The target is an archaeal mRNA interferase toxin of the RelE/StbE family, from a type II toxin-antitoxin system: MMNWEISVTEEFSKQFKKHRKDGEFVKALDRKIERLKENPHSVGDRLSGNLHGYKSTRITGKLRLIFKIVLDKNEVQLTAIDHRKFDYDRFNFT

The starting binder is a nanobody of 122 residues: QVQLVESGGGSAQPGGSLRLSCAVSGSVGLIEYMGWFRQAPGKQRELVARIISSGSSINYADSVKGRFTISRDNGWNTVYLQSNSLKPEDSAVYYCNVEIFFSRGGDENNYWGQGTQVTVSS

Folding the sequences together gives this model.
């Protein structure tokens, strides 16, 4: 079983820092990252519309991790922590 | 434990090129940035270039823009600095640097290599 590499964008880094002192958030995110390293296809749900090609999974409460699987690099890019983008996509469907 | 090993330093003529490599080994942590710093005798260590781990953002010192290119190799944890159009002012010890994310807002984690000398003839 190959582990997937994890990378981050500047947007993810900025959003994480807003929550970095929330112990429950950090623990939940760490558990998601470990699952992503093992099998990112089994984590979260695919997004559509403007975020086609991305996936999301809940971290805690209303906060969701937005990520992209980059197959040719065996890599998962953590791109954002945001509930607004998820809410925006729901409105686009209705 | 994280270890950083630089290679590719050496001597060059003005206008020449060198390619620096940094192999990052060990486990732990989520890498946020990888980069290169340099220090000439009598001067403070200065940023040369850094790249966020996804590759989507790169910062260069003004003194090297257009001449130096930072890149990374996926799955190998290797960062490169292609140093073109070298000048005597580029002579310094070049250090590889990795900045690691930590859960729970822990201590800042910067790891440094031992450095590789770059010498450009005057």
């Amino acid at each position: 079983m190959m582990n997937w590499e994890i990378s981050v964008t500047e947007e993810f880094s900025k959003q994480f820092k807003k929550h970095r002192k929330d112990g429950e958030f950090v623990k939940a995110l760490d558990r998601k990252i470990e699952r992503l390293k093992e099998n990112p296809h089994s984590v979260g749900d695919r997004l559509s519309g403007n975020l086609h090609g991305y996936k999301s999974t809940r971290i805690t409460g209303k906060l969701r991790l937005i990520f992209k699987i980059v197959l040719d690099k065996n890599e998962v890019q953590l791109t954002a922590i945001d509930h607004r983008k998820f809410d925006y996509d729901r409105f686009n469907f209705t | 434990q994280v270890q950083l090993v630089e290679s590719g330093g050496g001597s060059a003529q003005p206008g020449g090129s060198l390619r620096l490599s940094c192999a990052v080994s060990g486990s732990v942590g989520l890498i946020e940035y990888m980069g290169w710093f340099r220090q000439a005798p009598g001067k403070q260590r200065e940023l040369v270039a850094r790249i966020i781990s996804s590759g989507s953002s790169i910062n260069y010192a003004d003194s090297v823009k257009g001449r130096f290119t930072i890149s990374r190799d996926n799955g190998w944890n290797t960062v490169y600095l292609q140093s073109n159009s070298l000048k005597p002012e580029d002579s310094a010890v070049y250090y590889c640097n990795v900045e690691i994310f930590f859960s729970r807002g822990g201590d800042e984690n910067n790891y440094w290599g031992q450095g590789t000398q770059v010498t450009v003839s005057s």

The site combines a target strand, including Ile6, Ser7 and Val8, with the helix that follows Thr9 and carries Glu10, Phe12, Ser13, Phe16 and Lys17. The binder's CDR2 loop lies along the strand, CDR1 spans strand and helix, and CDR3 sets Phe101 against the helix. Numbering is sequential along each chain and follows no antibody scheme.

All structures and binding outcomes here are computed, not measured. Each round alters the best design so far, called the incumbent.

## Round 1: S54M

The predicted effect of S54M on binding is strongly negative. In CDR2, Ser54 pairs backbone to backbone with target Val8, also hydrogen-bonds to that backbone through its hydroxyl, and rests against target Val8 and Thr9. The variant cannot be placed reliably on the target. Methionine lacks the hydroxyl and is probably too long for so close an approach.

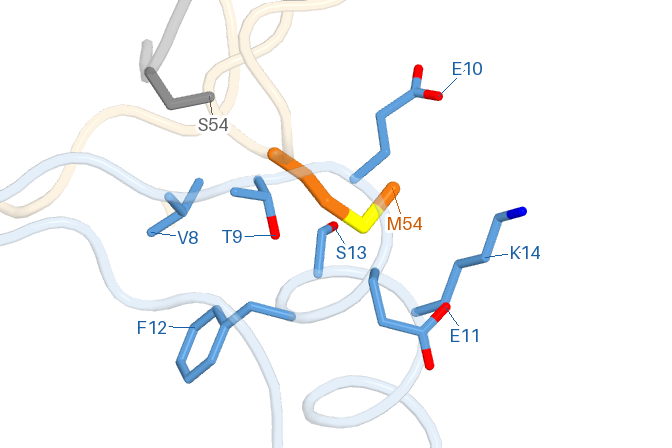
S54M laid onto the earlier pose near target Val8, Thr9 and Glu10, with the old side chain gray, the new one orange and target residues blue. These views use one predicted model apiece and draw its polar contacts as dashes; the description keeps to bonds found in a majority of the models.

## Round 2: L30Q and Y33L

After L30Q and Y33L, the binder is expected to show a large loss in affinity relative to the incumbent. In CDR1, Leu30 lies against target Ile6 and Val8, while Tyr33 hydrogen-bonds to target Glu10. No dependable complex emerges for the variant. Making a nonpolar contact polar and removing a hydroxyl are both plausible causes, which this round cannot separate.

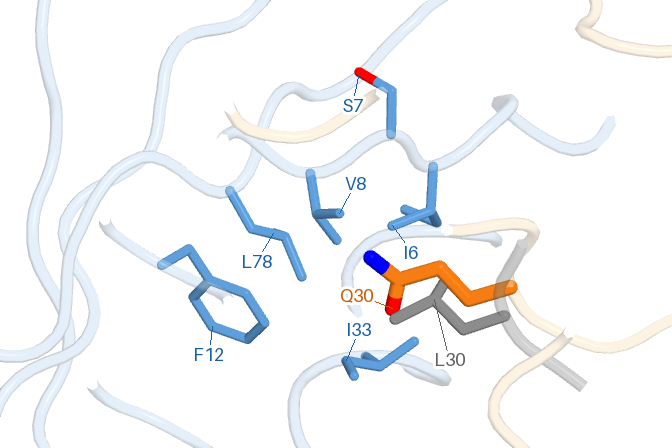
L30Q laid onto the earlier pose, beside target Ile6, Val8, Phe12, Ile33 and Leu78.

## Round 3: E32A

With E32A, the design is predicted to rank above the incumbent as a binder. Glu32 in CDR1 gives up a hydrogen bond to target Ser13 and a salt bridge to target Lys17, and alanine only grazes target Val8. However, binder Tyr33 now bonds to Ser13 and leans on target Glu10, and binder Leu30 reaches target Phe12, although binder Ser54 and Asn74 lose some packing. The smaller residue may let its neighbours settle better. E32A is carried forward.

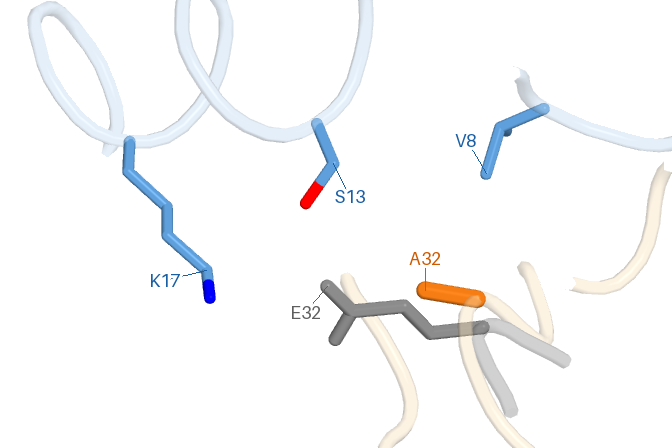
E32A with target Val8, Ser13 and Lys17.

## Round 4: V28I and S54L

Modelled binding strength for the V28I and S54L variant is far lower than for the incumbent. Val28 in CDR1 has no lasting target contact, whereas binder Ser54 bonds to the backbone of target Val8 and sits against target Thr9 and Gln77. The variant's placement is uncertain. Given round 1, the bulky leucine is the likelier cause.

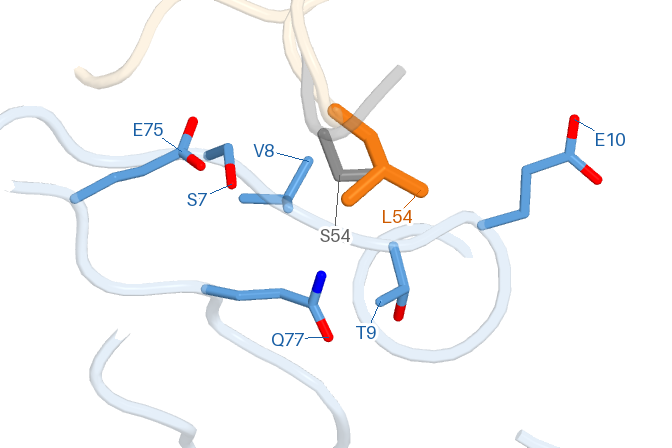
S54L among target Ser7, Val8, Thr9 and Gln77.

## Round 5: S54V

The computed effect of S54V on binding is severely negative, again without a trustworthy pose. Valine is compact, but it branches close to the main chain and offers no hydroxyl to the backbone of target Val8. Together with methionine and leucine, it suggests that binder position 54 depends on serine's small size, its hydrogen bonding, or both.

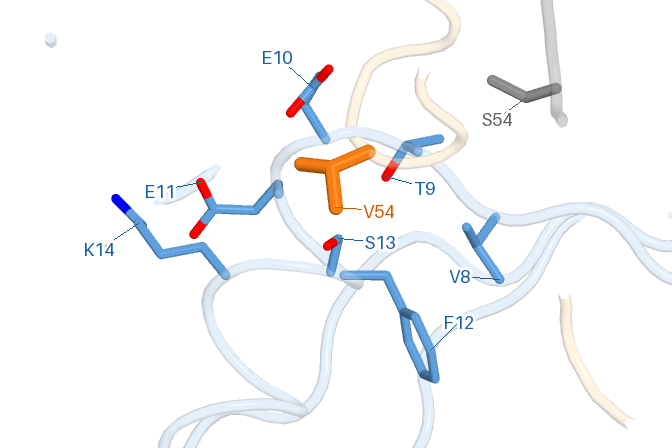
S54V laid onto the earlier pose, near target Val8, Thr9 and Glu10.

## Round 6: S53A and D107G

After S53A and D107G, predicted affinity falls far below the incumbent's. Binder Ser53 contacts target Ser7 and hydrogen-bonds to the backbone of target Val8, which alanine merely brushes. Position 107 in CDR3 makes no steady contact in either form. The pose shifts, and binder Tyr33 loses target Glu10 and Ser13, while binder Arg104 gains a salt bridge to target Asp30. The missing hydroxyl may loosen the hold on the strand, though glycine could also unsettle CDR3.

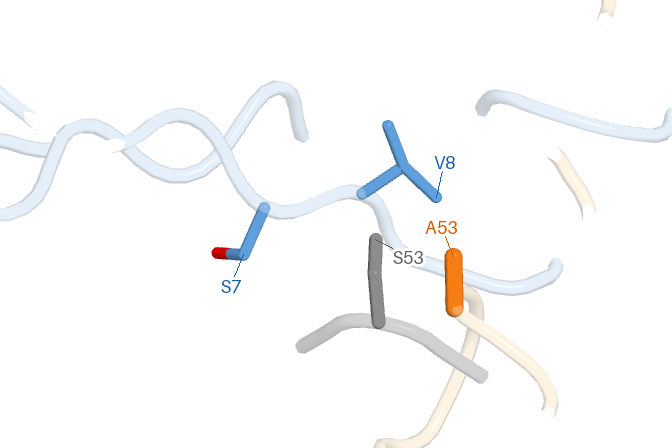
S53A beside target Ser7 and Val8.

## Round 7: F101G

With F101G, the binder is expected to rank far below the incumbent. The ring of binder Phe101 covers target Phe12, Ser13, Phe16 and Lys17, while glycine scarcely reaches Phe16. Binder Leu30 also loses Phe12, and binder Tyr33 its bond to Ser13. New contact between binder Arg104 and target Asp30, including a salt bridge, apparently cannot make up for uncovering the helix.

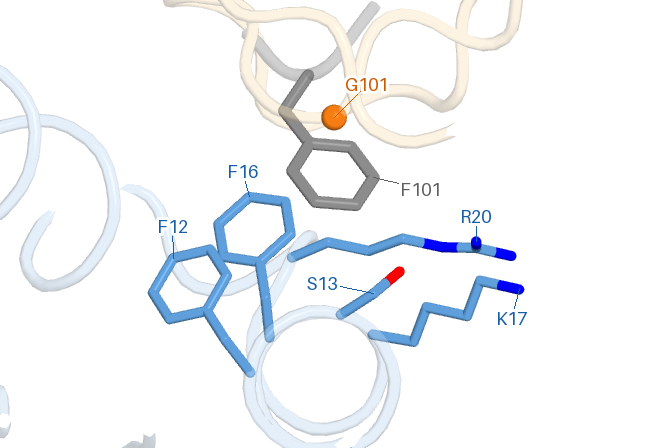
F101G facing target Phe12, Ser13, Phe16 and Lys17.

## Round 8: I52V

Predicted binding strength for the I52V variant is higher than for the incumbent. Shorter by one carbon, this CDR2 side chain keeps target Val8 and Thr9 but releases target Glu10. Binder Ser57 also loses its hold on Glu10, and binder Leu30 leaves target Phe12. These losses do not explain the gain, although valine may fit more easily beside the strand. I52V joins E32A in the incumbent.

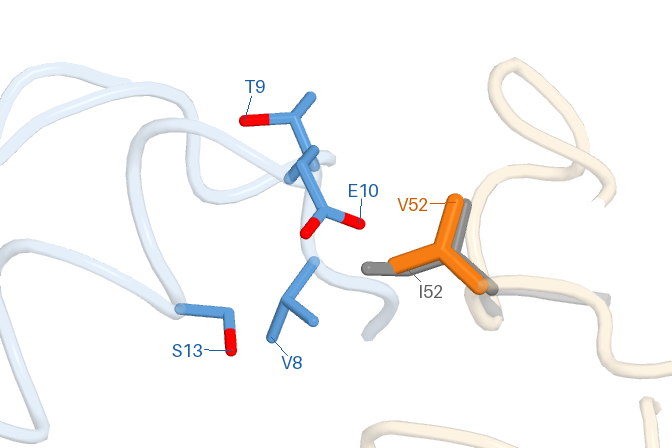
I52V with target Val8, Thr9, Glu10 and Ser13.

## Round 9: S57Y

The modelled effect of S57Y on binding is negative. Ser57 in CDR2 now only skims target Glu10, and tyrosine makes fuller contact with it. The added contact does not account for the decline, though a large ring might keep water from the carboxylate without offering a hydrogen bond in return.

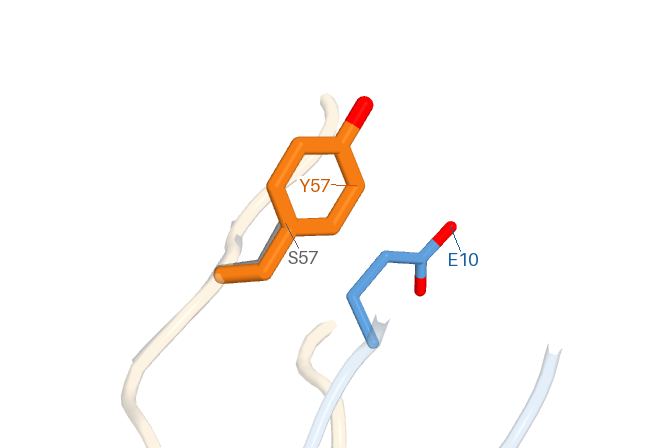
S57Y next to target Glu10.

## Round 10: L30R and F101W

After L30R and F101W, the binder is predicted to lose affinity relative to the incumbent. Binder Arg30 trades leucine's contacts with target Ile6 and Val8 for salt bridges to target Asp30 and Glu34 and contact with target Ile33. Binder Trp101 keeps target Phe12 and Phe16 but turns from Ser13 and Lys17 toward Val8, Leu29, Ile33 and Leu78.

Binder Ser57 regains its bond to target Glu10, but binder Tyr33 loses its bonds to target Glu10 and Ser13. That disturbance may outweigh the gains, and neither substitution can be blamed alone.

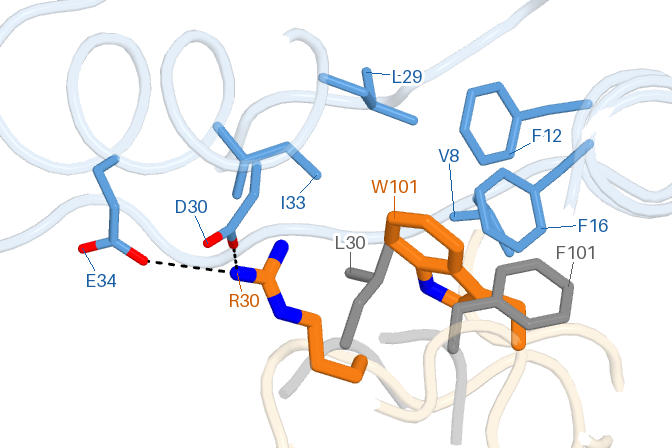
L30R and F101W with target Phe12, Phe16, Asp30, Ile33 and Glu34.

## Round 11: Y33L and R104Y

With Y33L and R104Y, the design's computed rank as a binder is far below the incumbent's. Binder Tyr33 both touches and hydrogen-bonds to target Glu10 and Ser13, and leucine holds neither. In CDR3, Arg104 forms a salt bridge with target Asp30, which tyrosine hardly contacts. Each substitution removes a well-matched polar partner, so either could contribute.

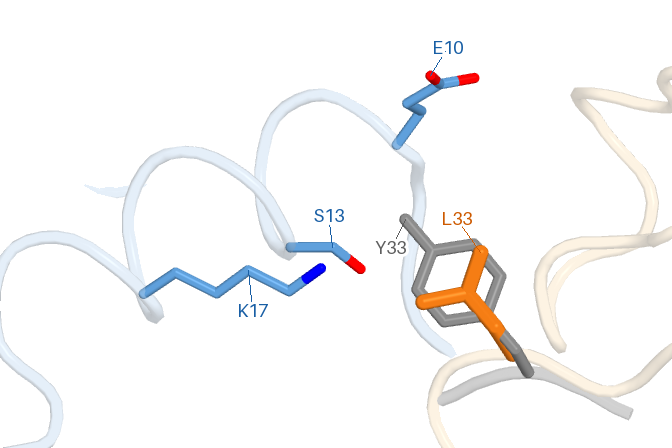
Y33L near target Glu10, Ser13 and Lys17.

## Round 12: M34L

Expected binding strength for the M34L variant is about level with the incumbent's. Neither methionine nor leucine at this CDR1 position engages the target steadily. A close approach of like charges, binder Arg72 and target Lys73, disappears without evident benefit. The incumbent stays.

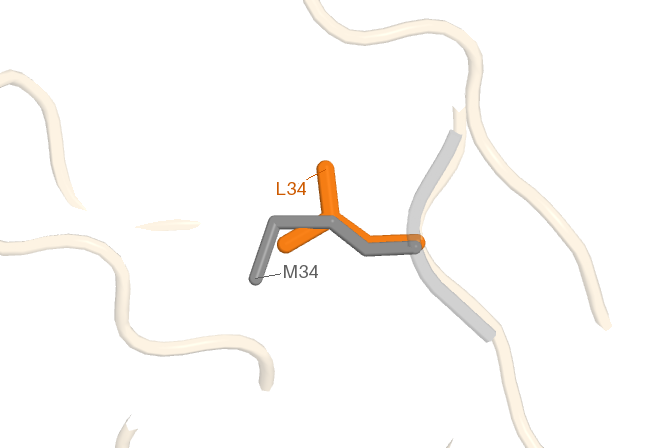
M34L, with no target residue close enough to draw.

## Round 13: M34L and S103L

The predicted effect of M34L with S103L on binding is positive. Binder position 34 still makes no steady contact. In CDR3, Leu103 reaches target Phe16, Val26 and Asp30, where serine had no stable partner, and takes over Phe16 and Val26 from binder Phe102. Binder Leu30 gains target Phe12 and Leu78, and binder Arg104 settles against Asp30.

Since M34L alone is neutral, the gain probably comes from Leu103 covering a largely nonpolar patch. Both substitutions are carried forward.

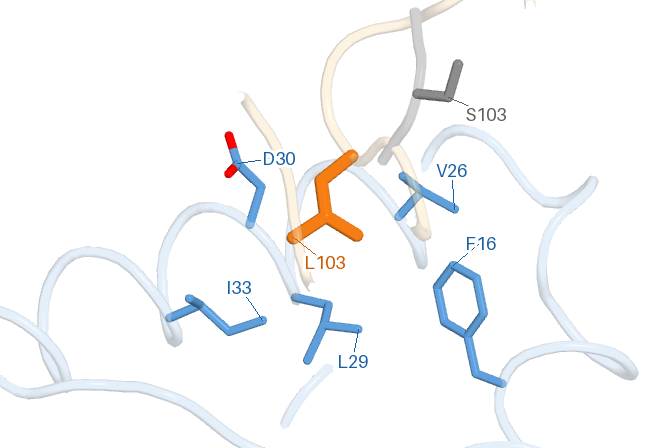
S103L, with the old binder laid onto the new pose, near target Phe16, Val26 and Asp30.

## Round 14: L30P

After L30P, the binder is expected to show a steep loss in affinity against the incumbent. Binder Leu30 nestles among target Ile6, Phe12, Ile33 and Leu78, while proline retains only Ile6 and Ile33. Binder Phe101 moves from target Ser13 and Lys17 toward Val8 and Ile33, and binder Glu99 loses its salt bridge to Lys17. Proline probably underfills this hydrophobic patch and may also distort CDR1.

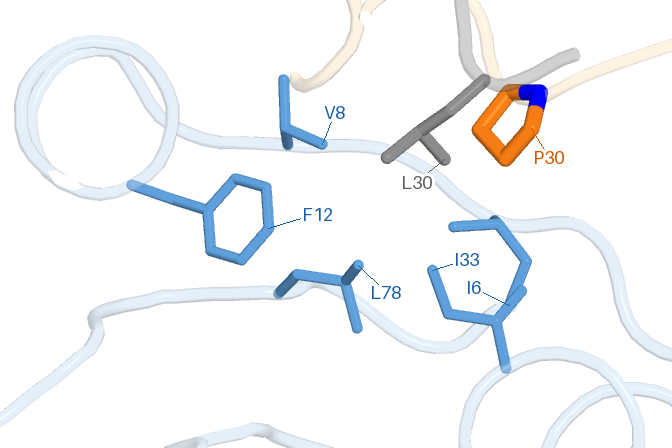
L30P among target Ile6, Val8, Phe12, Ile33 and Leu78.

## Round 15: V28P

With V28P, the binder is predicted to rank alongside the incumbent, which is retained. Neither residue makes a persistent target contact, although binder Leu30 slips away from target Leu78. Proline seems easier to accommodate here than at position 30, perhaps because it replaces no interface side chain.

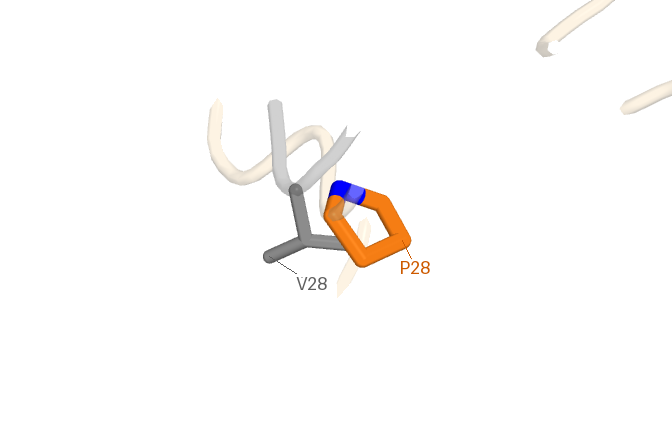
V28P, with no target residue near enough to show.

## Round 16: S57T

Computed binding strength for the S57T variant is roughly equal to the incumbent's. Serine and threonine at this binder position both make only glancing contact with target Glu10. Unlike tyrosine, threonine stays small and polar, which may be all this edge of the interface needs. The substitution is not kept.

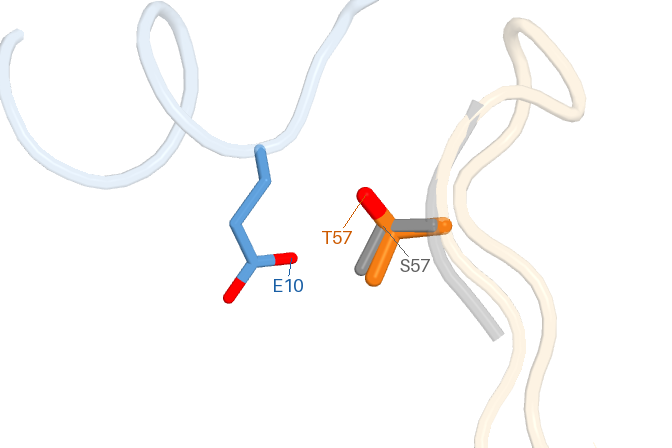
S57T beside target Glu10.

## Round 17: F101P

The expected effect of F101P on binding is strongly negative. In the incumbent, binder Phe101 lies across target Ser13, Phe16 and Lys17. The variant yields no reliable pose, so its contacts are unknown. Loss of the broad aromatic surface is a likely cause, as with glycine, and proline may further constrain CDR3.

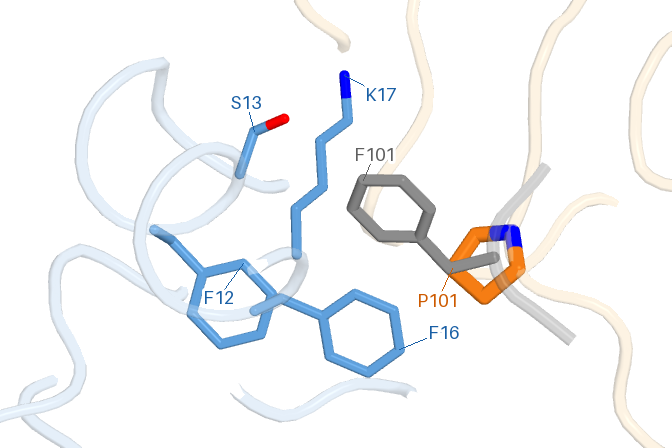
F101P laid onto the earlier pose, facing target Phe12, Ser13, Phe16 and Lys17.

## Round 18: V52K and N109F

After V52K and N109F, modelled affinity drops far below the incumbent's. Binder Val52 fits against target Val8 and Thr9, and Asn109 in CDR3 hydrogen-bonds to target Arg20. The variant finds no convincing position. A long, charged lysine may suit the strand poorly, and phenylalanine cannot replace the bond to Arg20, but their shares of the loss are unresolved.

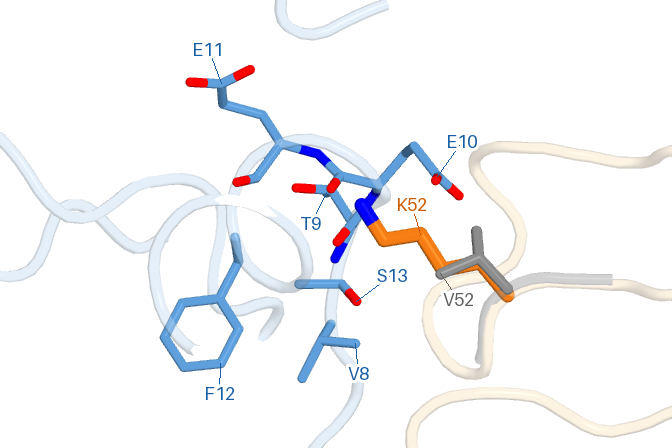
V52K laid onto the earlier pose, near target Val8, Thr9 and Glu10.

## Round 19: F101S

With F101S, the design is predicted to rank far below the incumbent as a binder. Serine still meets target Phe16 but gives up target Ser13 and Lys17. The losses spread: binder Tyr33 no longer bonds to Ser13, and binder Leu103 and Arg104 lose packing against target Val26 and Asp30, respectively. The phenyl ring appears to cover the helix and help position its neighbours.

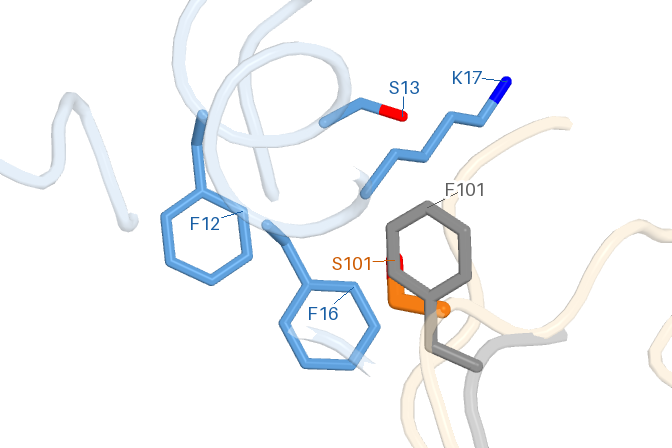
F101S with target Phe12, Ser13, Phe16 and Lys17.

## The resulting design

The best design is that of round 13, carrying E32A, M34L, I52V and S103L. Its interface is modelled with confidence, and it is predicted to bind far better than the starting nanobody.

Its sequence is: QVQLVESGGGSAQPGGSLRLSCAVSGSVGLIAYLGWFRQAPGKQRELVARIVSSGSSINYADSVKGRFTISRDNGWNTVYLQSNSLKPEDSAVYYCNVEIFFLRGGDENNYWGQGTQVTVSS

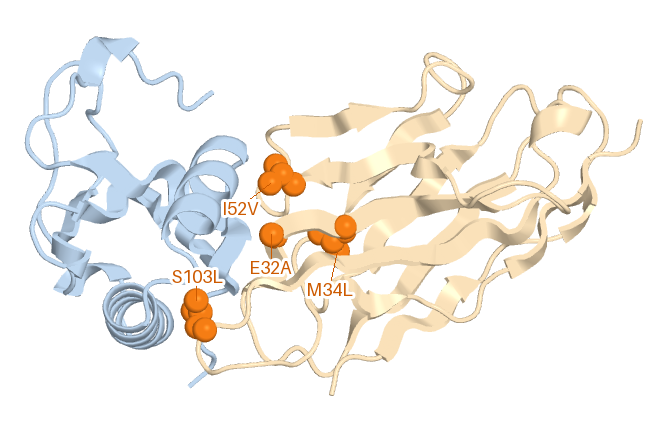
The whole final complex, with the target pale blue, the binder pale orange and the side chains that differ from the start as orange spheres.

## What the target asks of a binder

Along the target strand, the predictions favor compact CDR2 residues: serines at binder positions 53 and 54 to bond with the backbone of Val8, and valine over isoleucine at 52. On the target's nonpolar surface, they favor binder Leu30 against Ile6, Phe12, Ile33 and Leu78, binder Phe101 across the helix at Phe16, and binder Leu103 against Phe16 and Val26.

The favored polar contacts join binder Tyr33 to target Glu10 and Ser13, apparently helped by a small alanine at binder position 32. Binder Glu99 pairs with target Lys17, binder Arg104 with target Asp30 and Glu34, and binder Asn109 with target Arg20, though none of these polar residues is tested alone.

The predictions argue against larger nonpolar residues at binder position 54, removal of the aromatic ring at 101, proline at 30 and tyrosine at 57. Positions 28 and 34 show some tolerance. Added contacts are no guarantee of better predicted binding, and the favored designs refine the fit while preserving the strand pairing, the helix cover and the hydrogen bonds of binder Tyr33.